Fitting a minibinder to a Corynebacterium cupin domain

An arginine, with its long side chain and positively charged tip, sits on a strand of our target, a cupin domain protein from Corynebacterium. Nearby lie hydrophobic side chains and loops bearing histidines. A 93-residue minibinder meets this surface mainly through its second helix. Every structure and every effect on binding described here is computed, not measured.

Target sequence: MSTPMNILQVLKDAPPAQPARPRPAVKRLLQGDGANLIVFTFSPGQSLPDHQAAHPIVVQCLSGSLDFGCDGEKVRLEPGTLIHLPDHVVHRVDCPADSEGEAVLLLSMLTGERHP

Starting binder: MVKLEYPADEGTATLYMWKDGDNIVFRFEAKGKKPFEFRIPKKDITARTLREHLEKAKKAGFFKNDVEEVIEDVLFELDESFALYVELKRENQ

Predicted structure:
Amino acid sequence: MSTPMNILQVLKDAPPAQPARPRPAVKRLLQGDGANLIVFTFSPGQSLPDHQAAHPIVVQCLSGSLDFGCDGEKVRLEPGTLIHLPDHVVHRVDCPADSEGEAVLLLSMLTGERHP
Amino acid sequence: MVKLEYPADEGTATLYMWKDGDNIVFRFEAKGKKPFEFRIPKKDITARTLREHLEKAKKAGFFKNDVEEVIEDVLFELDESFALYVELKRENQ
């Protein structure tokens, strides 16, 4: 493995589900140069309630499906859909209580740019 | 202020986190228990420094979760909600 390459097995390394609590399980996979990569495992009924990041983000659902909420709109996140948000935009993620199973979300926090 | 909720020995406990000068303050509260509070300077916050304090909070009955699970929650919130890592870098400019 070359020194500059960080290889991650996101679905393999996703945290075990923690279904007894209101929030998904979370694991920080990489605090890299220009990006922080975080993975979540959602069980039905869990939420990341309204919040905002200090950096621009990209979110992807890698397994299962989730609801992404921003500015009064709701978008269904399934594998193949990617959402970008600028910094400080309020958003939320929900795994519906009637969902058929767990879902895995990858959050890429884009820390390398400076936007005064 | 950020709040995280955890199942405790009796009922639910809340972990509050907030900035106070150069420190982040961590305070566990649960019904019928004396609050458990600690402070860590922003530059010293790591999984190691958090683990020492969180192990004591767990022994005191404030959460049933594995300490490593709580560490991950805390570090995620400090990074995203407080922009802790980026704020420290920007101060060098």
């Amino acid at each position: 493995m070359s020194t500059p390459m960080n290889i991650l097995q996101v679905l393999k390394d996703a945290p075990p589900a923690q279904p007894a609590r209101p929030r998904p399980a979370v694991k920080r996979l990489l605090q890299g140069d220009g990006a922080n990569l975080i993975v979540f495992t959602f069980s039905p009924g869990q939420s990341l309630p309204d919040h905002q990041a200090a950096h621009p983000i990209v979110v992807q659902c890698l397994s299962g499906s989730l609801d992404f909420g921003c500015d009064g709109e709701k978008v269904r996140l399934e594998p193949g859909t990617l959402i970008h948000l600028p910094d400080h935009v309020v958003h939320r993620v929900d795994c519906p209580a009637d969902s058929e199973g767990e879902a895995v979300l990858l959050l890429s926090m884009l820390t390398g740019e400076r936007h005064p | 202020m950020v709040k995280l909720e955890y199942p405790a020995d009796e009922g639910t406990a809340t972990l509050y986190m907030w900035k106070d000068g150069d420190n982040i303050v961590f305070r566990f509260e649960a019904k019928g228990k004396k609050p458990f509070e600690f402070r860590i300077p922003k530059k010293d916050i790591t999984a190691r420094t958090l683990r020492e304090h969180l192990e004591k909070a767990k022994k005191a009955g404030f959460f049933k979760n594995d300490v490593e699970e709580v560490i991950e929650d805390v570090l995620f919130e400090l990074d995203e909600s407080f922009a802790l890592y980026v704020e420290l870098k920007r101060e060098n400019q």

At the start, the binder's Leu75 rests on that arginine, Arg28, while its Phe76 lies against the target's Val26, Ile38, Phe40 and Leu107. Each mutant carries one replacement in the binder and is compared with the reference, the best design up to that point.

Q: What does aspartate in place of Glu72, in the second helix, do?

A: Predicted affinity stays about the same. Glutamate lies against the target's Val26 and hydrogen bonds to the backbone of Arg28, whereas the shorter aspartate only grazes Val26. Keeping the negative charge may be enough here. The reference stands.

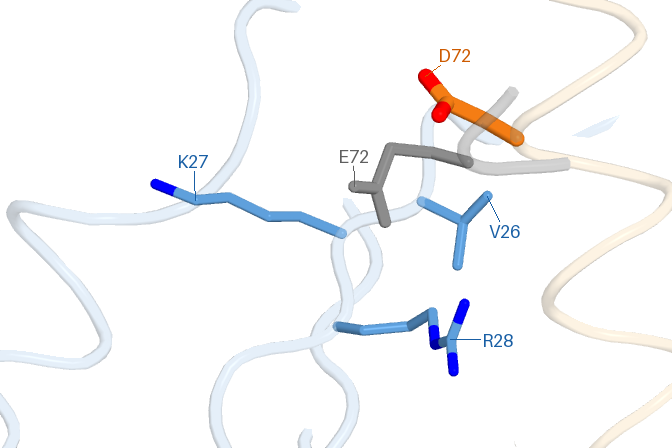
Aspartate in place of Glu72 near Val26, Lys27 and Arg28, with the old side chain gray, the new one orange and target residues blue. In every panel, a dashed line is a polar contact in that particular model; the text follows the consensus of the predictions, so the two can differ.

Q: How about proline in place of Glu77, in the same helix?

A: This is expected to reduce affinity. Glutamate forms a salt bridge with the target's Arg23, but the mutant yields no reliable pose to inspect. Proline lacks a backbone NH and may disturb the helix. Glu77 stays.

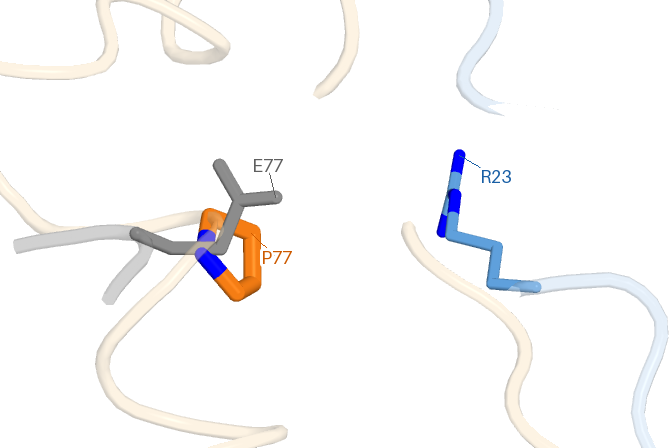
Proline in place of Glu77, with the target's Arg23.

Q: What follows from valine in place of Glu80, at the end of the helix?

A: The mutant is predicted to bind better. Valine gives up glutamate's hydrogen bond to the target's His51, but keeps the packing on Ala53 and Met109 and the backbone hydrogen bond with Ala54. A small hydrophobic group probably suits those nonpolar neighbours more than a charge does. Val80 joins the reference.

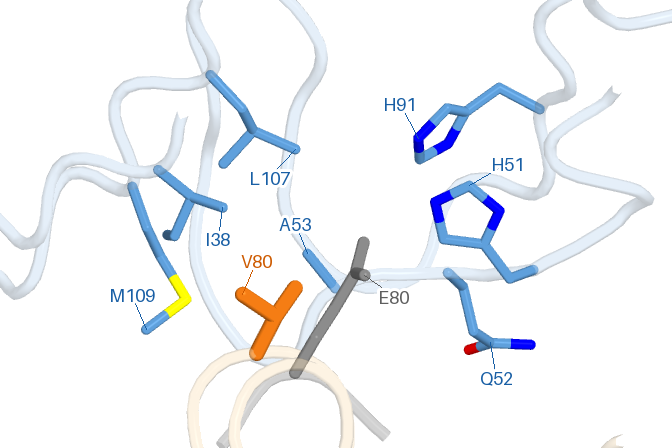
Valine in place of Glu80, near the target's His51, Ala53 and Met109.

Q: And proline in place of Phe82, in the loop after the helix?

A: It is expected to enhance affinity. Phenylalanine has no consistent partner, while proline nestles against the target's Gln52, Ala53, Ala54 and His88, perhaps also stiffening the binder's loop.

The pose shifts too. The binder's Glu72 regains its hydrogen bond to the Arg28 backbone, and its Leu4 moves off Arg23. Its Asp79 trades a hydrogen bond to Asn36 for one involving backbone, and adds a bond to the target's Gln31. Pro82 is carried forward.

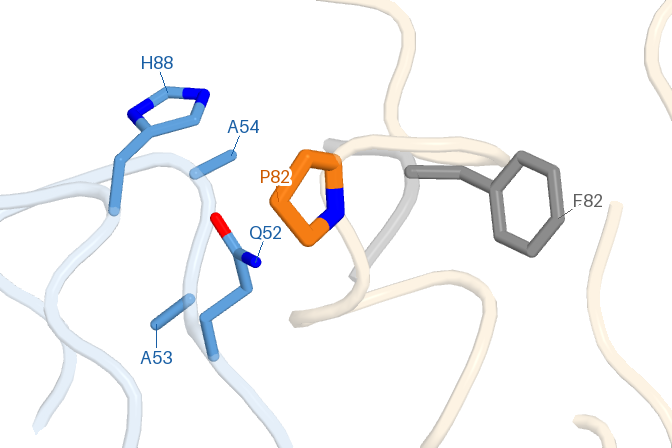
Proline in place of Phe82, with the target's Gln52, Ala53, Ala54 and His88.

Q: What happens with tyrosine in place of Leu75, back in the helix?

A: The prediction is for better binding. Both residues rest on the target's Arg28, so the partner is unchanged. An aromatic ring plausibly offers arginine a broader face and a cation-pi attraction. The reference now includes Tyr75.

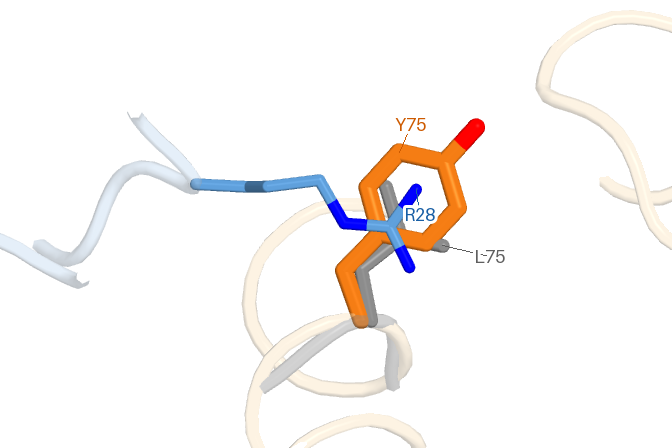
Tyrosine in place of Leu75, beside the target's Arg28.

Q: How does serine in place of Asp79, a helical turn along, fare?

A: It is predicted to bind much worse. In the reference, aspartate makes a salt bridge with the target's Arg28, hydrogen bonds to Gln31, and meets Asn36 through packing and a backbone hydrogen bond. Uncharged serine only brushes this area. The binder's Glu72 pairs with Arg28 instead, apparently without making up the loss. Asp79 remains.

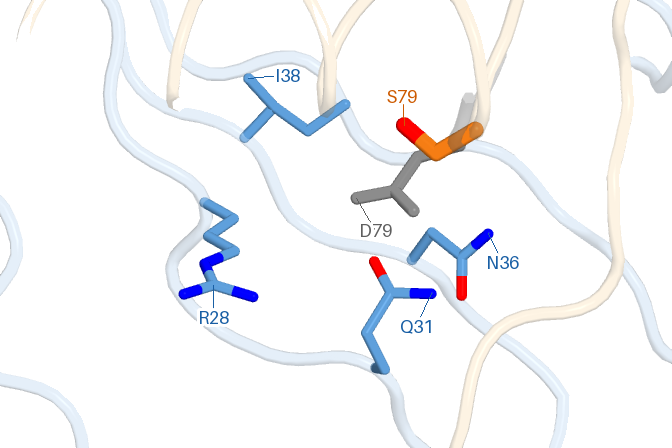
Serine in place of Asp79, with the target's Arg28, Gln31, Asn36 and Ile38.

Q: What about alanine in place of Arg90, in the final loop?

A: Expected affinity hardly moves. Arginine's salt bridge with the target's Asp33 disappears, as does the hydrogen bond from the binder's Glu87 to the target's His55. These outlying links seem to add little, and the reference is unchanged.

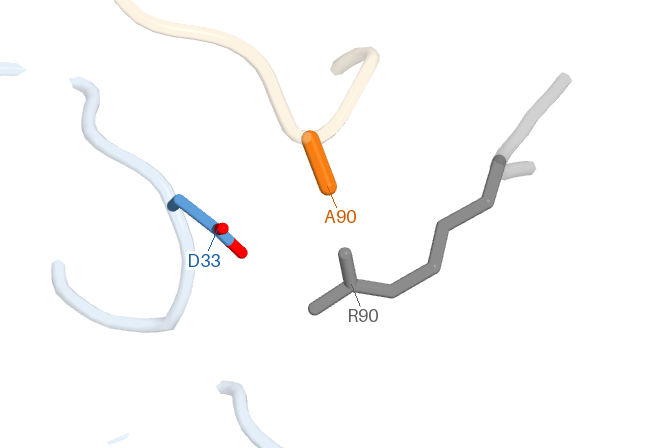
Alanine in place of Arg90 near the target's Asp33, with the old binder overlaid on the new pose.

Q: What does serine in place of Glu72 do?

A: It is expected to reduce affinity sharply. Glutamate lies along the target's Val26 and Lys27 and bonds to the Arg28 backbone, while serine bonds to the Val26 backbone. New backbone hydrogen bonds appear elsewhere, but the binder's Phe76 leaves Val26 and Phe40. Since aspartate was tolerated earlier, an acid may help seat the helix on this basic stretch. Glu72 is retained.

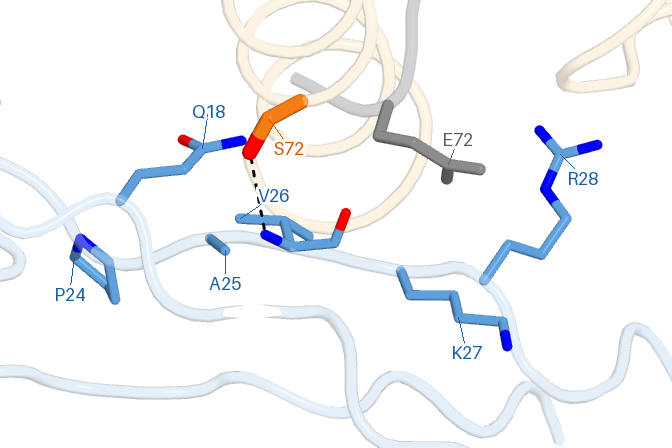
Serine in place of Glu72, with target residues including Val26, Lys27 and Arg28.

Q: And glycine in place of Ser81, just past the helix?

A: Predicted binding is far worse. Either residue merely skims the target's Gln52, so direct contact does not explain it. Glycine's flexibility may unsettle the end of the helix, since the binder's Asp79 loses its hold on Gln31 and Asn36. Ser81 stays.

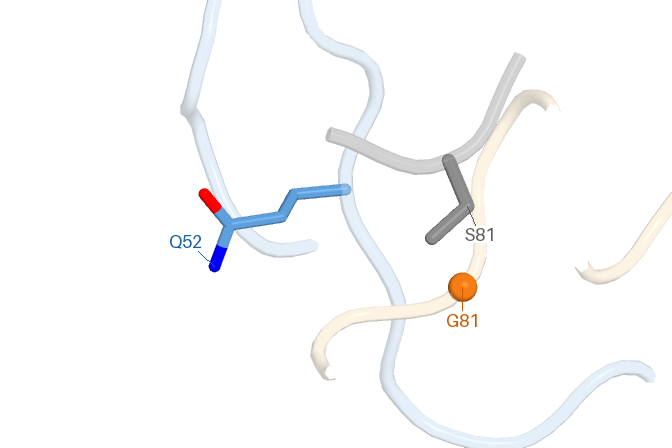
Glycine in place of Ser81, near the target's Gln52.

Q: How does phenylalanine in place of Tyr75 compare?

A: It is predicted to bind about equally well. Both rings lie on the target's Arg28, which suggests that the hydroxyl is dispensable. The reference keeps tyrosine.

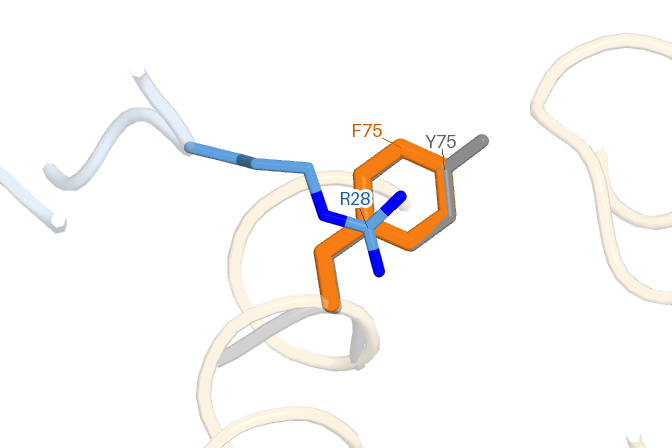
Phenylalanine in place of Tyr75, beside the target's Arg28.

Q: What comes of alanine in place of Asp79?

A: A large drop in affinity is expected. The backbone hydrogen bond with the target's Asn36 survives, but the links to Arg28 and Gln31 vanish and the pose shifts. As with serine, the missing carboxylate is the likely cause, and the mutant is set aside.

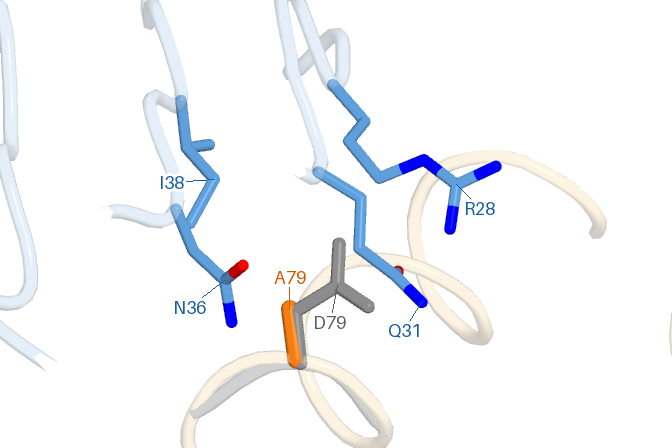
Alanine in place of Asp79, with the target's Arg28, Gln31, Asn36 and Ile38.

Q: What about tryptophan in place of Leu4, on the binder's first strand?

A: Predicted affinity is essentially level. Leucine scarcely reaches the target's Arg23, and the larger tryptophan settles against it. Extra contact at this edge seems to count for little, so Leu4 remains.

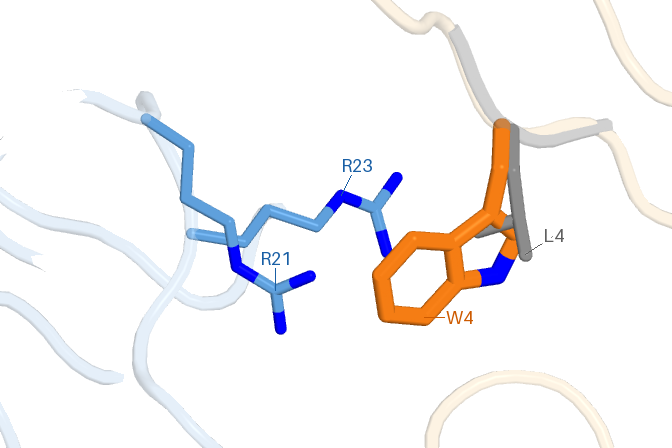
Tryptophan in place of Leu4, near the target's Arg21 and Arg23.

Q: What happens with histidine in place of Tyr85, in the final loop?

A: The mutant is predicted to bind much worse. Tyrosine lies against the target's Ala54, His55 and Met109. Histidine keeps Ala54 and hydrogen bonds to His55 but misses Met109, and the binder's Asp79 loses Arg28 and Gln31. The larger ring may brace that neighbouring network. Tyr85 is kept.

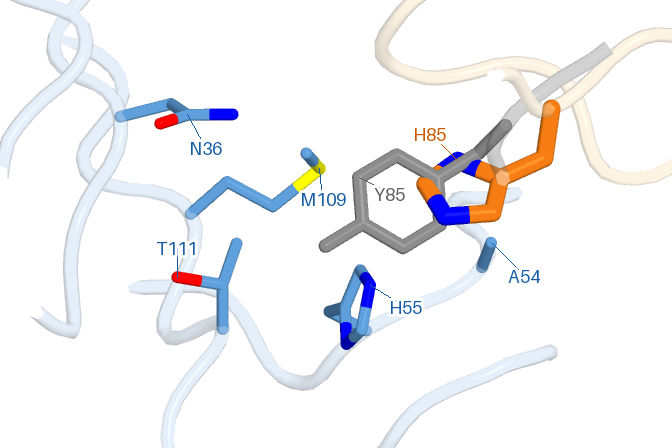
Histidine in place of Tyr85, near the target's Ala54, His55 and Met109.

Q: What does glutamate in place of Val80 do on the current reference?

A: Restoring the original residue is expected to reduce affinity. Like valine, it meets the target's Ala53, Ala54 and Met109, but the binder's Tyr85 slips off Met109 and its Asp79 loses the backbone bond with Asn36. Again a charge seems ill suited here, and valine stays.

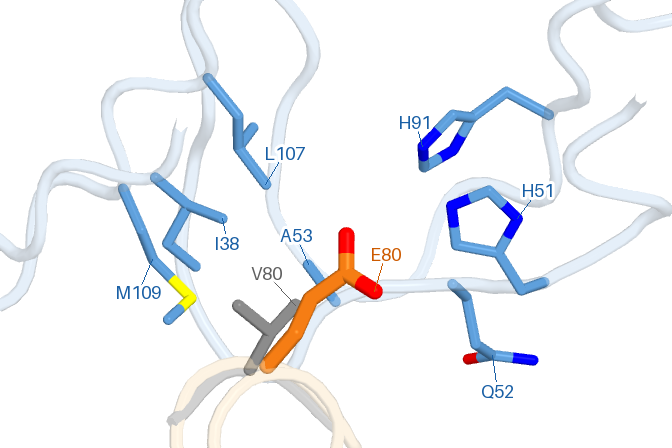
Glutamate in place of Val80, near the target's His51, Ala53 and Met109.

Q: How does methionine in place of Glu72 fare?

A: Much worse binding is predicted. No trustworthy pose emerges, so we cannot say what becomes of glutamate's contacts with the target's Val26, Lys27 and Arg28. Methionine offers length without charge, which fits a preference for an acid. The reference holds.

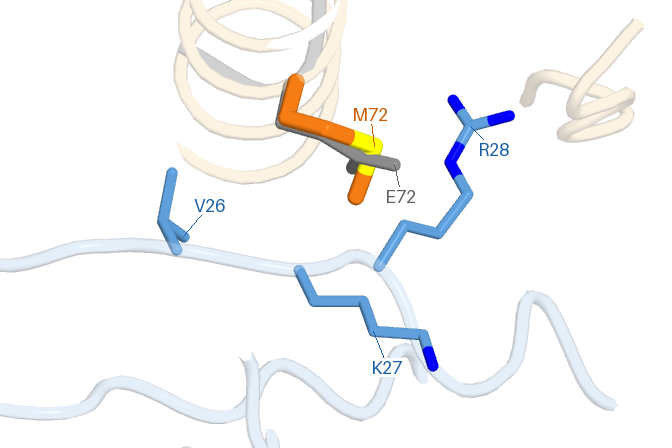
Methionine in place of Glu72 near the target's Val26, Lys27 and Arg28, with the mutant overlaid on the earlier pose.

Q: And isoleucine in place of Tyr75?

A: This is expected to reduce affinity. Isoleucine still rests on the target's Arg28, though the binder's Asp79 loses its bond to Gln31. Like leucine, it lacks the flat ring that arginine appears to favor. Tyrosine remains.

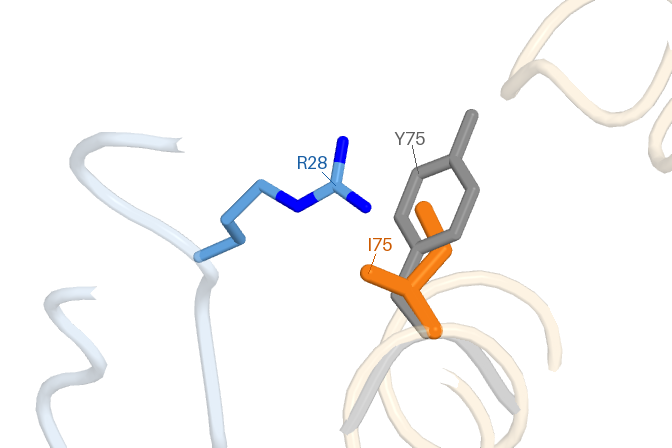
Isoleucine in place of Tyr75, beside the target's Arg28.

Q: What follows from glutamate in place of Asp79?

A: The mutant is predicted to bind far worse. Glutamate keeps the charge but loses the salt bridge to the target's Arg28 and only skims Gln31, Asn36, Ile38 and Met109. The binder's Pro82 also leaves Ala54. This spot apparently needs the carboxylate at aspartate's exact reach, so Asp79 stays.

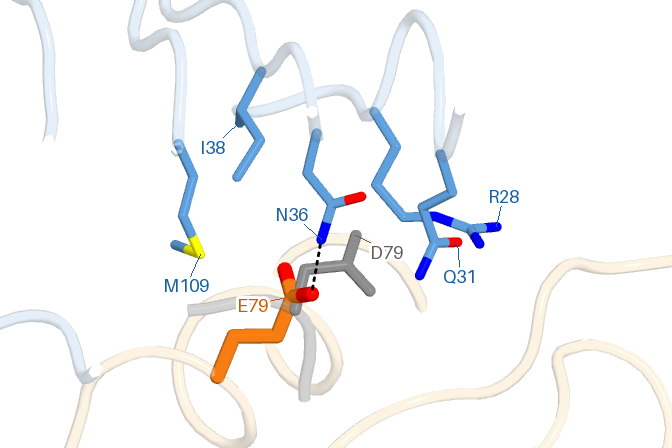
Glutamate in place of Asp79, near the target's Arg28, Gln31, Asn36 and Met109.

Q: What about valine in place of Tyr85?

A: It is expected to reduce affinity greatly. Valine touches the target's Ala54 but falls short of His55 and Met109, and the binder's Asp79 comes away from Asn36. As with histidine, the side chain is probably too small for the space. Tyr85 is retained.

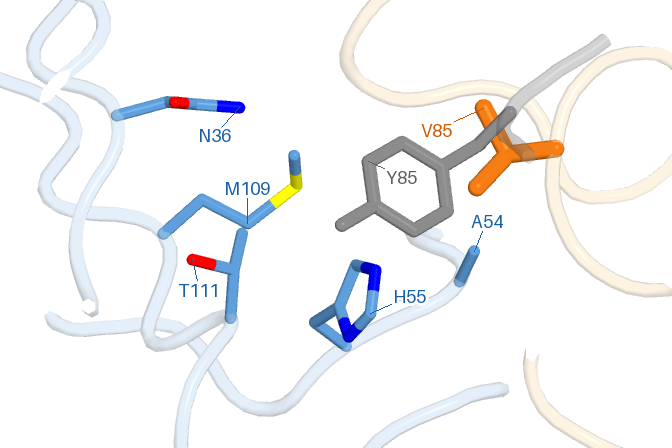
Valine in place of Tyr85, near the target's Ala54, His55 and Met109.

Q: What does aspartate in place of Glu77 do?

A: Predicted binding is much worse. Glutamate by now only grazes the target's Arg23, and aspartate actually forms a salt bridge with it. However, the binder's Asp79 loses Gln31 and its Glu87 loses His55. These contacts explain little of so large a drop, though aspartate, like proline, is a poorer helix former. Glu77 stays.

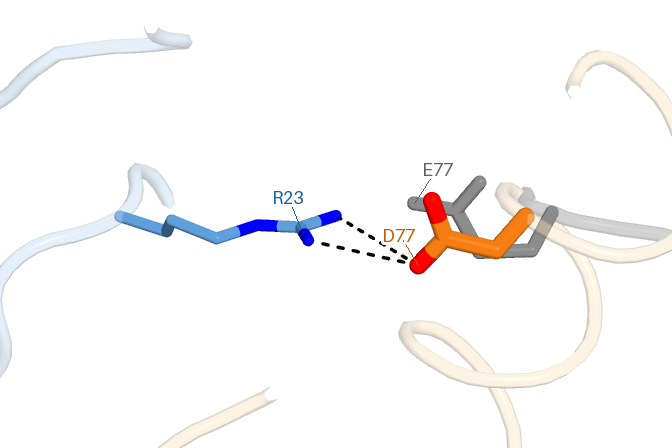
Aspartate in place of Glu77, with the target's Arg23.

The best design overall carries Tyr75, Val80 and Pro82. It is predicted to bind far better than the starting binder, and its interface is modelled with confidence.

Final binder: MVKLEYPADEGTATLYMWKDGDNIVFRFEAKGKKPFEFRIPKKDITARTLREHLEKAKKAGFFKNDVEEVIEDVYFELDVSPALYVELKRENQ

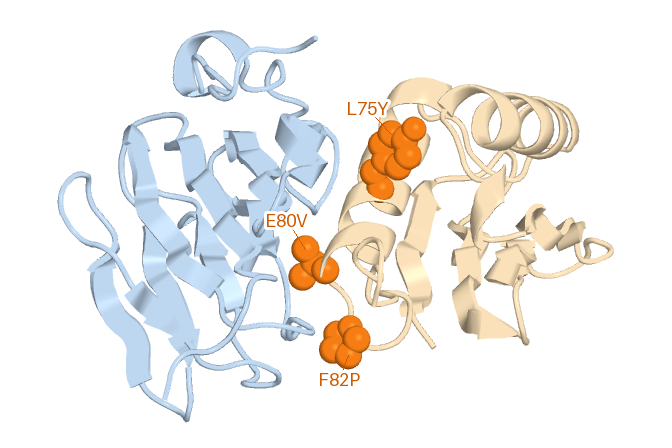
The final complex, with the target pale blue, the binder pale orange and side chains that differ from the start as orange spheres.

What does this target want? The predictions favor a helix that surrounds the target's Arg28 with an acid at binder position 72, an aromatic ring at 75 and specifically aspartate at 79, which also engages Gln31 and Asn36. The binder's Phe76 covers Val26, Ile38 and Phe40, although it was never varied. Against the target's Ala53, Ala54 and Met109 region, they favor a small hydrophobic residue at 80, proline at 82 and tyrosine's large ring at 85.

They disfavor neutral residues at 72, aliphatic ones at 75, glutamate at 80, smaller side chains at 85, and replacements that may loosen the helix, such as proline or aspartate at 77 and glycine at 81. Contacts gained or lost at binder positions 4 and 90 make little predicted difference.